# Fitting a minibinder to an AP complex sigma subunit

The binder covers a helical patch and the neighbouring loops and strands of the AP complex subunit sigma from Saccharomycetales. It has 77 residues, forming three helices, with a loop between the second and third. All structures and binding effects described here are computed, and none is measured.

Target sequence: MAIQFLLALNRQGKTRVSKWYVNASDEEKWKTESQVHKLICSRDHKNQSNFVQFQSRKLVYKRYAGLFFCFCIDVQDNELSYLESIRLLVEVLDSYFNNVCELDLVFNFYKVSEVIDEMFLSGEIEETSKDVILQRVQETAKLD

Starting binder: DEEEEEALEEIRRLFEKFKKLRRRLRAEHKKNGDSEEAKKIKKEAKELYKRLRKMLAEYFDDYDDDFDDDDIDDLLR

Backbone model:
């Protein structure tokens, strides 16, 4: 149960978070991010589906704070479990940044990467406790 | 890049001001709901955020966007 990549995109197509757990060239990453943006932003938000086929896999996404958070998962993976993982990520970021917004991700990209690394190891969910994740990330900030 | 450093400092200053307004808005919503004070704070925060986005677009080539009021409303909801 491992994601291939995690993205946070704004509505205009700018990537604010890009974490890849499979090998891809920068060109391949850029092309994929553009394709994901076009696919997600063209959808009717009233459709209620947060799942969409993407190539031979699935995208699970959710809009939070003007951003689309998107995980690329295997077609056999449980979409609802990954929606929960998106919710957890956003809740951790929202708590850490005190009401997270797009510019927090831009100005503090390193810390955002640390949060993701506490949650995932090689694309697999490593930690599911919001309080544990926050404690680890906040302790690192105190050291530097 | 001296001009960019000054712009970054001003952007950072305005962003901190915006974050303070968002905290005040959240506190007002919790205490009094969508009060007249909440509406005033929201209006000020929207104006500040619009200014921030324009400054980012002027100084950084990867900020080519016309932000949408719906995006700002979601942010301040």
């Amino acid at each position: 149960m491992a994601i291939q990549f995690l993205l946070a995109l704004n509505r205009q197509g700018k990537t604010r978070v890009s974490k890849w757990y499979v090998n891809a060239s920068d060109e391949e990453k850029w092309k994929t991010e553009s394709q994901v943006h076009k696919l997600i932003c063209s959808r009717d938000h009233k459709n209620q589906s947060n799942f969409v086929q993407f190539q031979s896999r699935k995208l699970v996404y959710k809009r939070y704070a003007g951003l689309f958070f998107c995980f690329c998962i295997d077609v056999q993976d449980n979409e609802l479990s990954y929606l929960e993982s998106i919710r957890l990520l956003v809740e951790v970021l929202d708590s850490y940044f005190n009401n997270v917004c797009e510019l927090d991700l831009v100005f503090n990209f390193y810390k955002v990467s640390e949060v993701i690394d506490e949650m995932f190891l090689s694309g697999e969910i490593e930690e599911t406790s919001k309080d544990v994740i926050l404690q680890r990330v906040q302790e690192t900030a105190k050291l530097d | 890049d001296e001009e960019e450093e000054e712009a970054l400092e001003e952007i950072r200053r305005l962003f901190e001001k915006f974050k303070k307004l968002r905290r005040r808005l959240r506190a007002e919503h919790k205490k009094n709901g969508d009060s007249e004070e909440a509406k005033k704070i929201k209006k000020e925060a929207k104006e500040l955020y619009k200014r921030l986005r324009k400054m980012l677009a002027e100084y950084f080539d990867d900020y080519d966007d016309d932000f949408d009021d719906d995006d700002i409303d979601d942010l301040l909801r």

Replacements always refer to the binder. Each candidate is compared with the parent, the best design so far, and its replacements are kept only if it becomes the new parent.

## The binder's loop and flanking helices

What does Y63W/D64P do, when binder Tyr63 rests on target Arg16 and Val106, and binder Asp64 grazes target Lys14?

Result: The prediction is essentially unchanged. Trp63 additionally reaches target Glu102 and Leu103, and Pro64 brushes target Gln12, but binder Asp71 loses its salt bridge to target Arg63. A larger ring apparently fits without net benefit.

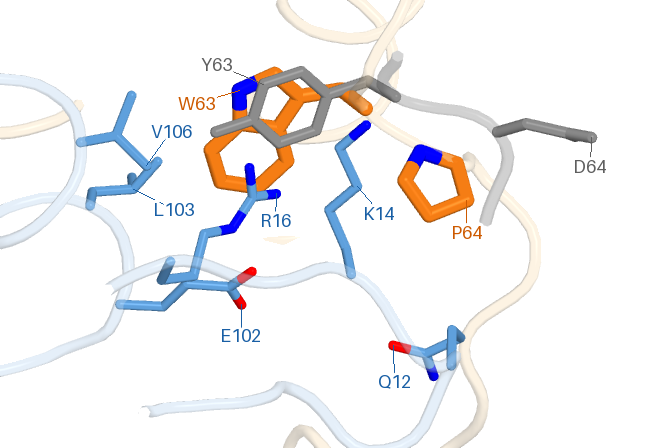
Y63W/D64P near target Arg16, Glu102 and Val106, with old side chains gray, new ones orange and target residues blue. In every panel, a dashed line is a polar contact in that particular model; some don't hold up in repeat predictions, and the text doesn't count them.

How does F18M/R23E/R53H/D65A fare? The old residues respectively graze target Cys101, touch Asn98, pair with Glu102 near the like-charged Arg16, and touch Gln12.

Result: It is disfavored by the calculation. No reliable binding arrangement emerges, so contacts cannot identify the cause.

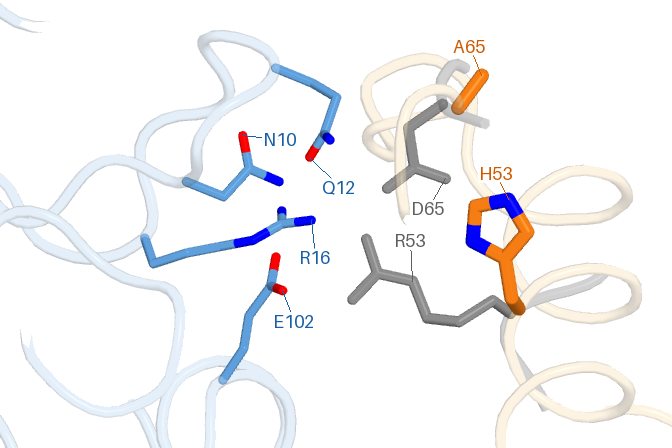
D65A and R53H overlaid on the parent's pose, near target Gln12, Arg16 and Glu102.

What follows from L52F/L75W, where binder Leu52 skims target Leu103 and binder Leu75 lies against target Ala65 and Cys101?

Result: This is a poorer predicted binder, with uncertain placement. Either ring may be too bulky for its site.

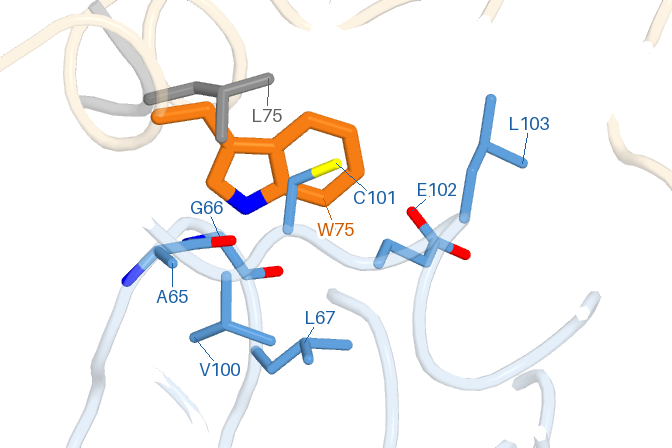
L75W overlaid on the parent's pose, near target Ala65 and Cys101.

What about R22Q/D68H? Binder Arg22 hydrogen-bonds to the backbone of target Asn99, and binder Asp68 forms a salt bridge with target Arg11.

Result: The candidate comes out ahead in the prediction and becomes the parent. Gln22 keeps the hydrogen bond, while His68 has no steady partner. Binder Lys19 and Arg26 gain hydrogen bonds to target Asn99 and Asn98 respectively, and binder Tyr49 reaches target Cys101. These gains may outweigh the lost salt bridge.

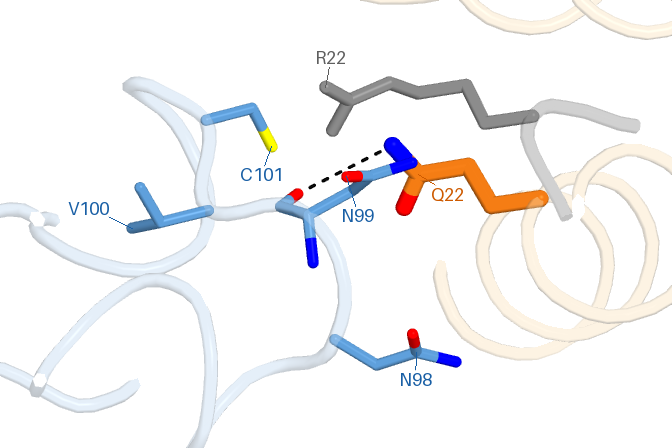
R22Q beside target Asn98 and Asn99.

Does D74E matter, given that Asp74 in binder helix 3 has no steady target contact in this parent?

Result: The modelled interaction gets stronger, and Glu74 is kept. It forms a salt bridge with target Arg63, lies against Ala65 and hydrogen-bonds to that residue's backbone. The extra methylene probably brings the carboxylate within reach of both.

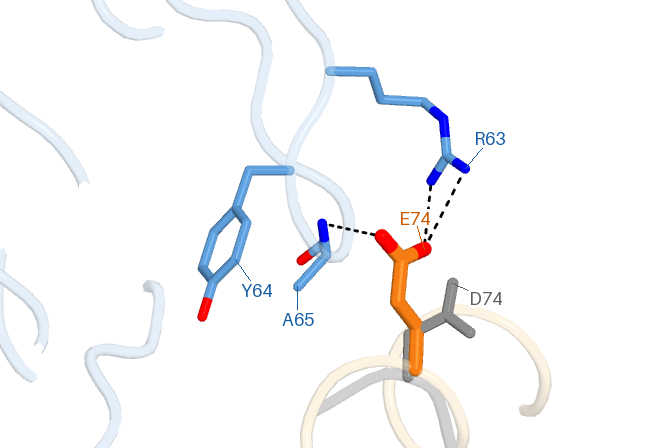
D74E beside target Arg63, Tyr64 and Ala65.

## Around target Leu103 and Phe107

How does F18L/K19M/R23K/Y63S compare? Binder Lys19 pairs with target Asp104 and bonds to the Phe97 and Asn99 backbones. Binder Phe18, Arg23 and Tyr63 meet target Cys101 (faintly), Asn98 and Arg16 respectively.

Result: The predicted effect is strongly negative, and no dependable complex forms. Losing the lysine's charge or the tyrosine's ring could be responsible.

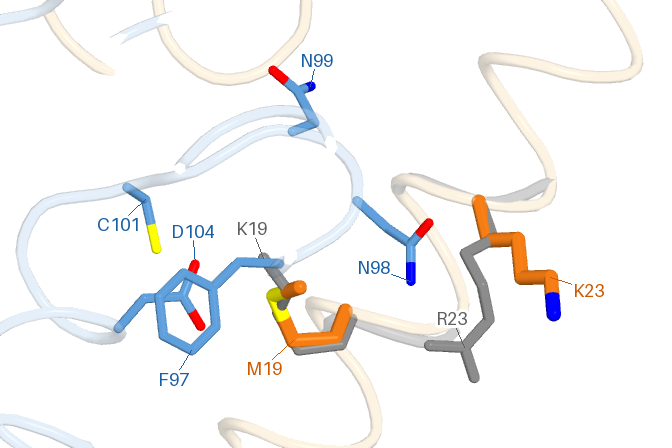
K19M and R23K overlaid on the parent's pose, near target Phe97, Asn98 and Asp104.

What happens with F15I/Y63F? Phe15 in binder helix 1 covers target Cys101, Leu103, Asp104 and Phe107, while binder Tyr63 touches target Arg16.

Result: This pair is favored by the calculation and carried forward. Ile15 retains only target Phe107, but Phe63 spans target Arg16, Glu102 and Val106. Binder Arg12 and Phe60 also reach target Phe107. Better nonpolar packing may offset the contacts lost along helix 1.

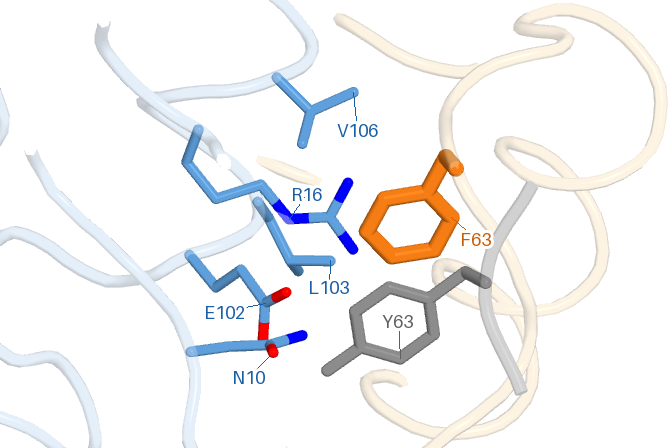
Y63F beside target Arg16, Glu102 and Val106.

Where does I15G/Y49M/R53Y/D66E land? The old residues respectively touch target Phe107, touch Leu103, pair with Glu102 and graze Gln12.

Result: It comes out far behind in the prediction. Tyr53 hydrogen-bonds to target Glu102 and touches Leu103, but the other three new residues have no steady contact. Binder Phe60 also leaves target Val106 and Phe107. Reduced hydrophobic coverage is a likely cause, and glycine may loosen helix 1.

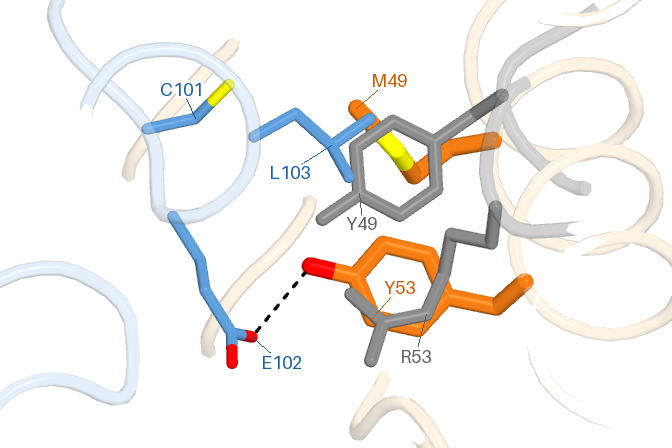
R53Y and Y49M beside target Cys101, Glu102 and Leu103.

What is the effect of I11W/Y49F/F63E/D64H? Binder Ile11 meets target Phe107, and binder Tyr49 meets target Leu103. In the binder's loop, Phe63 spans target Arg16, Glu102 and Val106, while Asp64 brushes target Lys14.

Result: This is a much poorer predicted binder, with no trustworthy placement. One possible cause is the carboxylate at binder position 63, which could face target Glu102 and the nonpolar Val106.

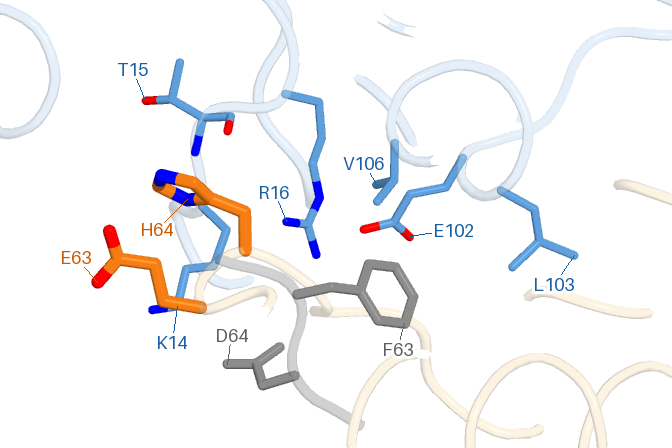
F63E and D64H overlaid on the parent's pose, near target Lys14, Arg16, Glu102 and Val106.

What does R26V/L52I do, with binder Arg26 only just reaching target Asn99 and binder Leu52 against target Leu103?

Result: The calculation finds little difference, and the parent stays. Val26 has no steady contact, while Ile52 still meets target Leu103. The exchange seems to preserve the packing.

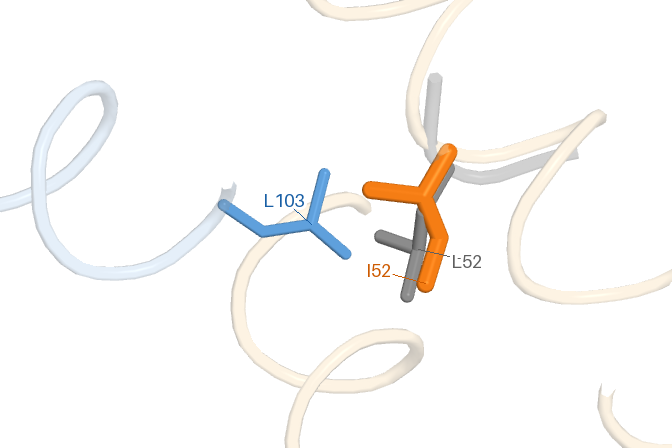
L52I beside target Leu103.

How does R12N/F63L fare? Binder Arg12 lies along target Phe107, and binder Phe63 touches target Arg16, Glu102 and Val106.

Result: It is strongly disfavored by the calculation, which cannot place it reliably. Leucine may be a poor substitute for a flat ring beside arginine, though Asn12 could equally be responsible.

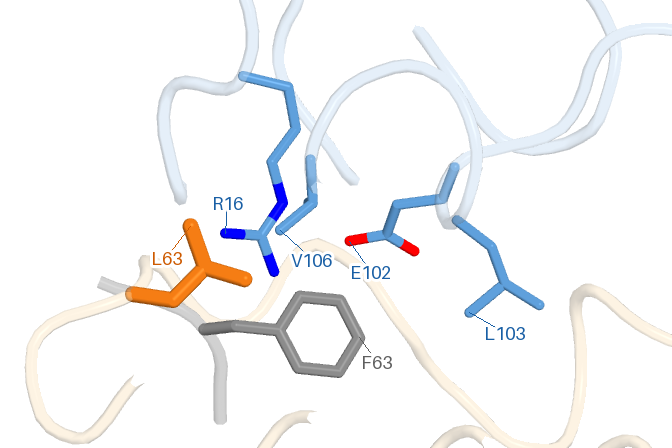
F63L overlaid on the parent's pose, near target Arg16, Glu102 and Val106.

What about I15E/Q22V, where binder Ile15 touches target Phe107 and binder Gln22 now only skims target Asn98 and Asn99?

Result: The modelled interaction gets much weaker, and the binding arrangement is uncertain. Glu15 would put negative charge near target Phe107 and Asp104, a plausible mismatch.

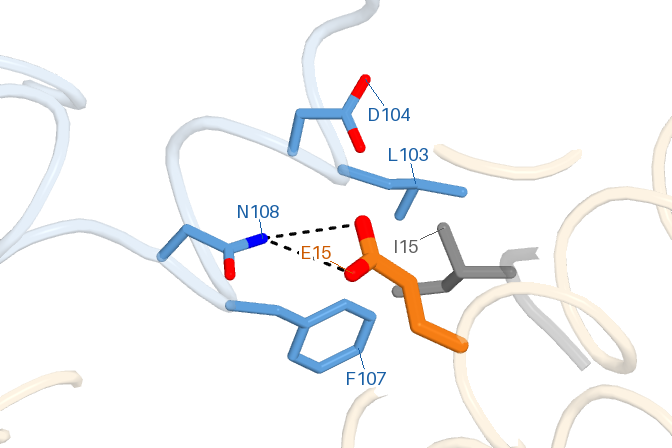
I15E beside target Leu103, Asp104 and Phe107.

What follows from L8I/R53N? Binder Leu8 grazes target Phe107, and binder Arg53 pairs with target Glu102 close to Arg16.

Result: The predicted effect is strongly negative, without a dependable complex. Asparagine is short, polar and a poor helix former, so it may unsettle helix 2, but Ile8 cannot be ruled out.

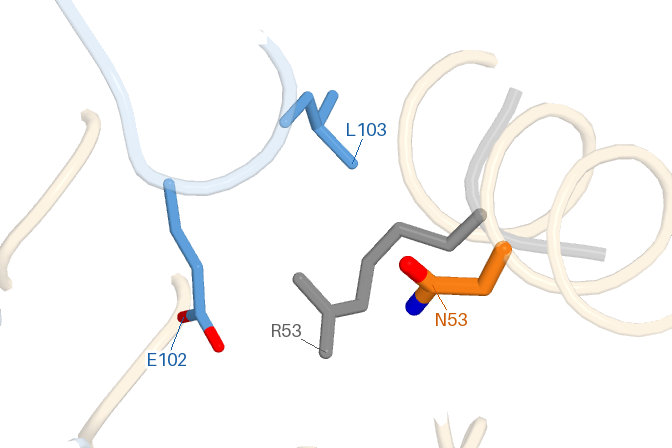
R53N beside target Glu102 and Leu103.

How does I11A/I15Y compare, when both binder isoleucines rest on target Phe107?

Result: This is a better predicted binder and the new parent. Ala11 hardly reaches the target, but Tyr15 covers target Leu103, Asp104 and Phe107 and hydrogen-bonds to Asp104 and Asn108. A ring with a polar tip seems suited to this hydrophobic patch and its polar rim, although Ala11 may help by making room.

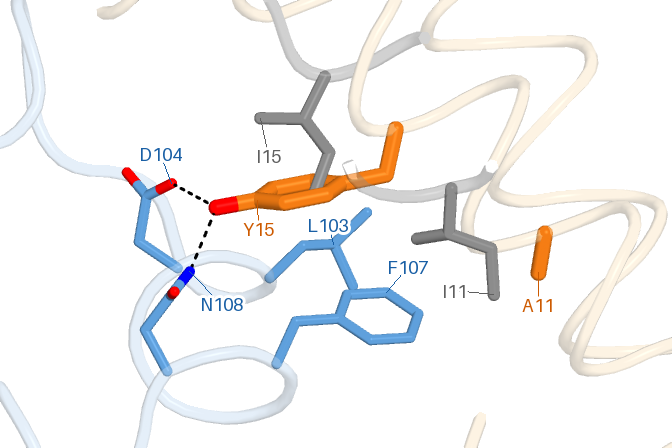
I15Y and I11A beside target Leu103, Asp104, Phe107 and Asn108.

What happens with Y15N/D71L? Binder Tyr15 makes the contacts just described. Binder Asp71 forms salt bridges with target Arg11 and Arg63, touches Ala65 and bonds to the Gly66 backbone.

Result: The candidate falls far behind in the prediction. Asn15 still touches target Leu103 and Phe107 but lacks both hydrogen bonds, and Leu71 touches only target Gly66. Losses at both sites probably contribute.

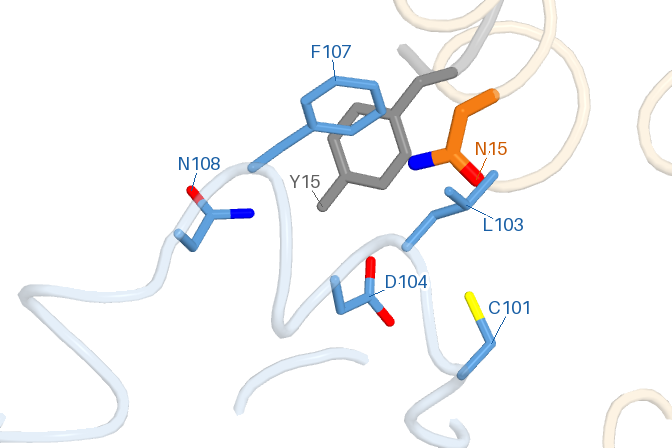
Y15N beside target Leu103, Asp104, Phe107 and Asn108.

## The target's asparagine loop and its surroundings

What does K19R/R23M/D64G/L76Q do? Binder Lys19 engages target Asp104 and the Phe97 backbone. Binder Arg23 and Asp64 touch target Asn98 and Gln12 respectively, while binder Leu76 has no steady partner.

Result: The modelled interaction gets weaker. Arg19 adds bonds to the target's Asn98 and Asn99 backbones, and Gln76 reaches target Val90 and Asp94, but Met23 and Gly64 make little or no contact. The binder shifts, losing hydrogen bonds from its Gln22 and Arg26 and the salt bridge from its Arg53. That may outweigh the local gains.

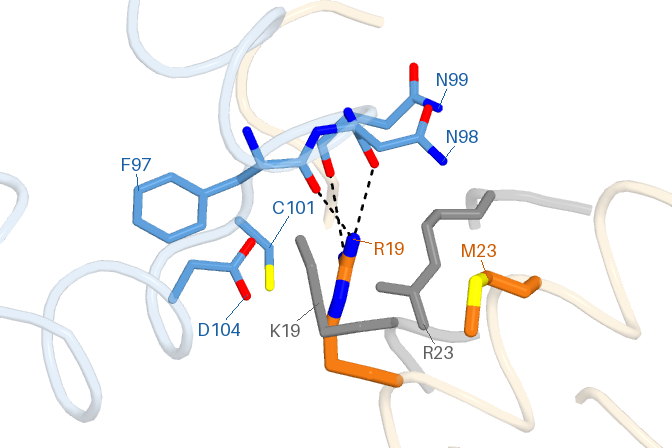
K19R and R23M beside target Phe97, Asn98, Asn99 and Asp104.

Where does R26K/L52V/R53M/L75V land? Binder Arg26 hydrogen-bonds to target Asn98 and Asn99. Binder Leu52 and Arg53 touch target Leu103, with Arg53 also pairing with Glu102. Binder Leu75 meets target Ala65, Cys101 and, through its backbone, Asn99.

Result: The predicted effect is positive, and all four replacements are kept. Lys26 bonds to target Asn99, Val52 and Met53 touch Leu103, and Val75 touches Cys101. Binder Tyr49 and Leu56 gain target Cys101 and Phe107 respectively. Methionine may suit the nonpolar surface while removing a positive charge near target Arg16, but the contacts do not clearly explain the gain.

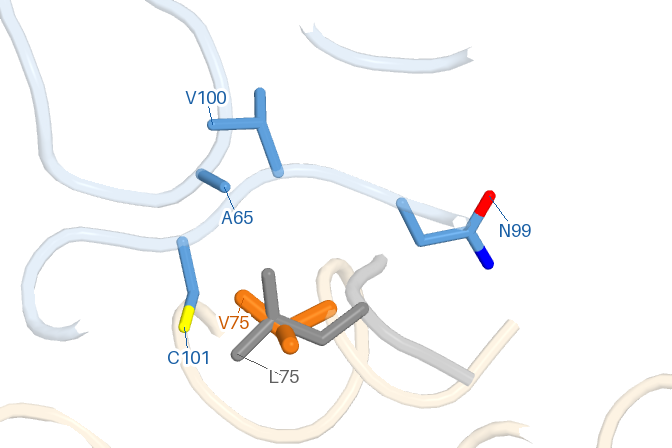
L75V beside target Ala65, Asn99 and Cys101.

What is the effect of R12V/K40R, with binder Arg12 against target Phe107 and binder Lys40 lacking steady target contact?

Result: The prediction hardly moves, so neither is kept. Val12 still touches target Phe107, and Arg40 finds no partner. This suggests that binder position 12 contributes packing more than charge.

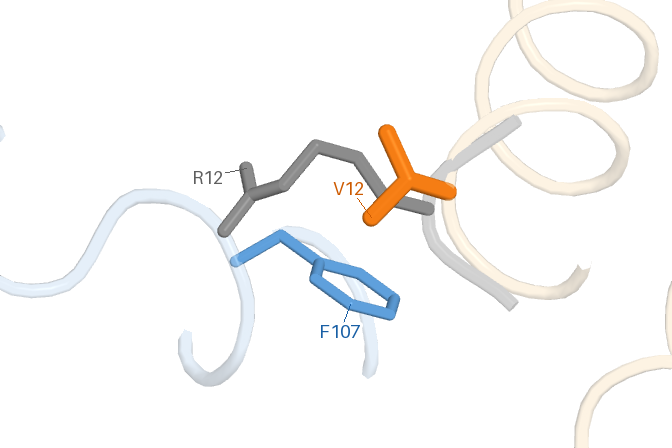
R12V beside target Phe107.

How does E74Q/V75I fare? Binder Glu74 pairs with target Arg63 and bonds to the Ala65 backbone, while binder Val75 touches target Cys101.

Result: It comes out level in the prediction, leaving the parent in place. Gln74 loses the salt bridge but keeps the backbone bond and touches target Tyr64, while Ile75 adds target Ala65. Reach may matter more than charge at position 74, or the added packing may compensate.

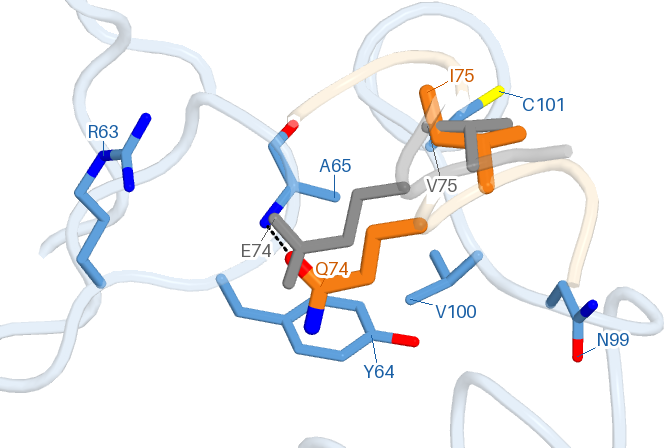
V75I and E74Q beside target Arg63, Tyr64, Ala65 and Cys101.

## What the target wants

The best design carries I11A/F15Y/R22Q/R26K/L52V/R53M/Y63F/D68H/D74E/L75V. It is a far better predicted binder than the start, with a confidently modelled interface.

Final binder: DEEEEEALEEARRLYEKFKKLQRRLKAEHKKNGDSEEAKKIKKEAKELYKRVMKMLAEYFDDFDDDFHDDDIDEVLR

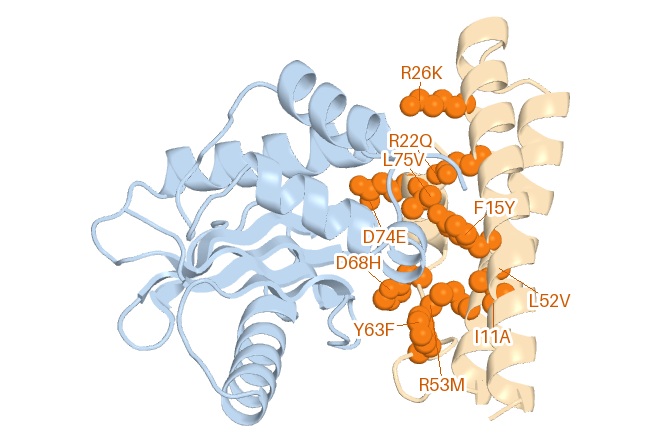
The final complex, with the target pale blue, the binder pale orange and side chains that differ from the start as orange spheres.

The predictions favor covering target Leu103, Val106 and Phe107 with nonpolar surface. On the binder, that means Tyr15, whose hydroxyl can also reach target Asp104 and Asn108, an aromatic ring at 63, and support from Tyr49, Val52, Met53 and Leu56. A modest aliphatic side chain at binder position 75 suits target Cys101.

Around this patch, the favored designs keep binder Lys19 against target Asp104 and hydrogen-bond donors at 22 and 26 facing target Asn99. Binder Asp62 and Asp71 complement the target's arginines, and a side chain of glutamate's length at 74 reaches the target's Ala65 backbone.

The predictions argue against glycine, glutamate or asparagine at binder position 15, nonaromatic residues at 63, removing the charge at 19 or 71, and bulky rings at 52 and 75. These cautions come from combined replacements, and only D74E was assessed alone.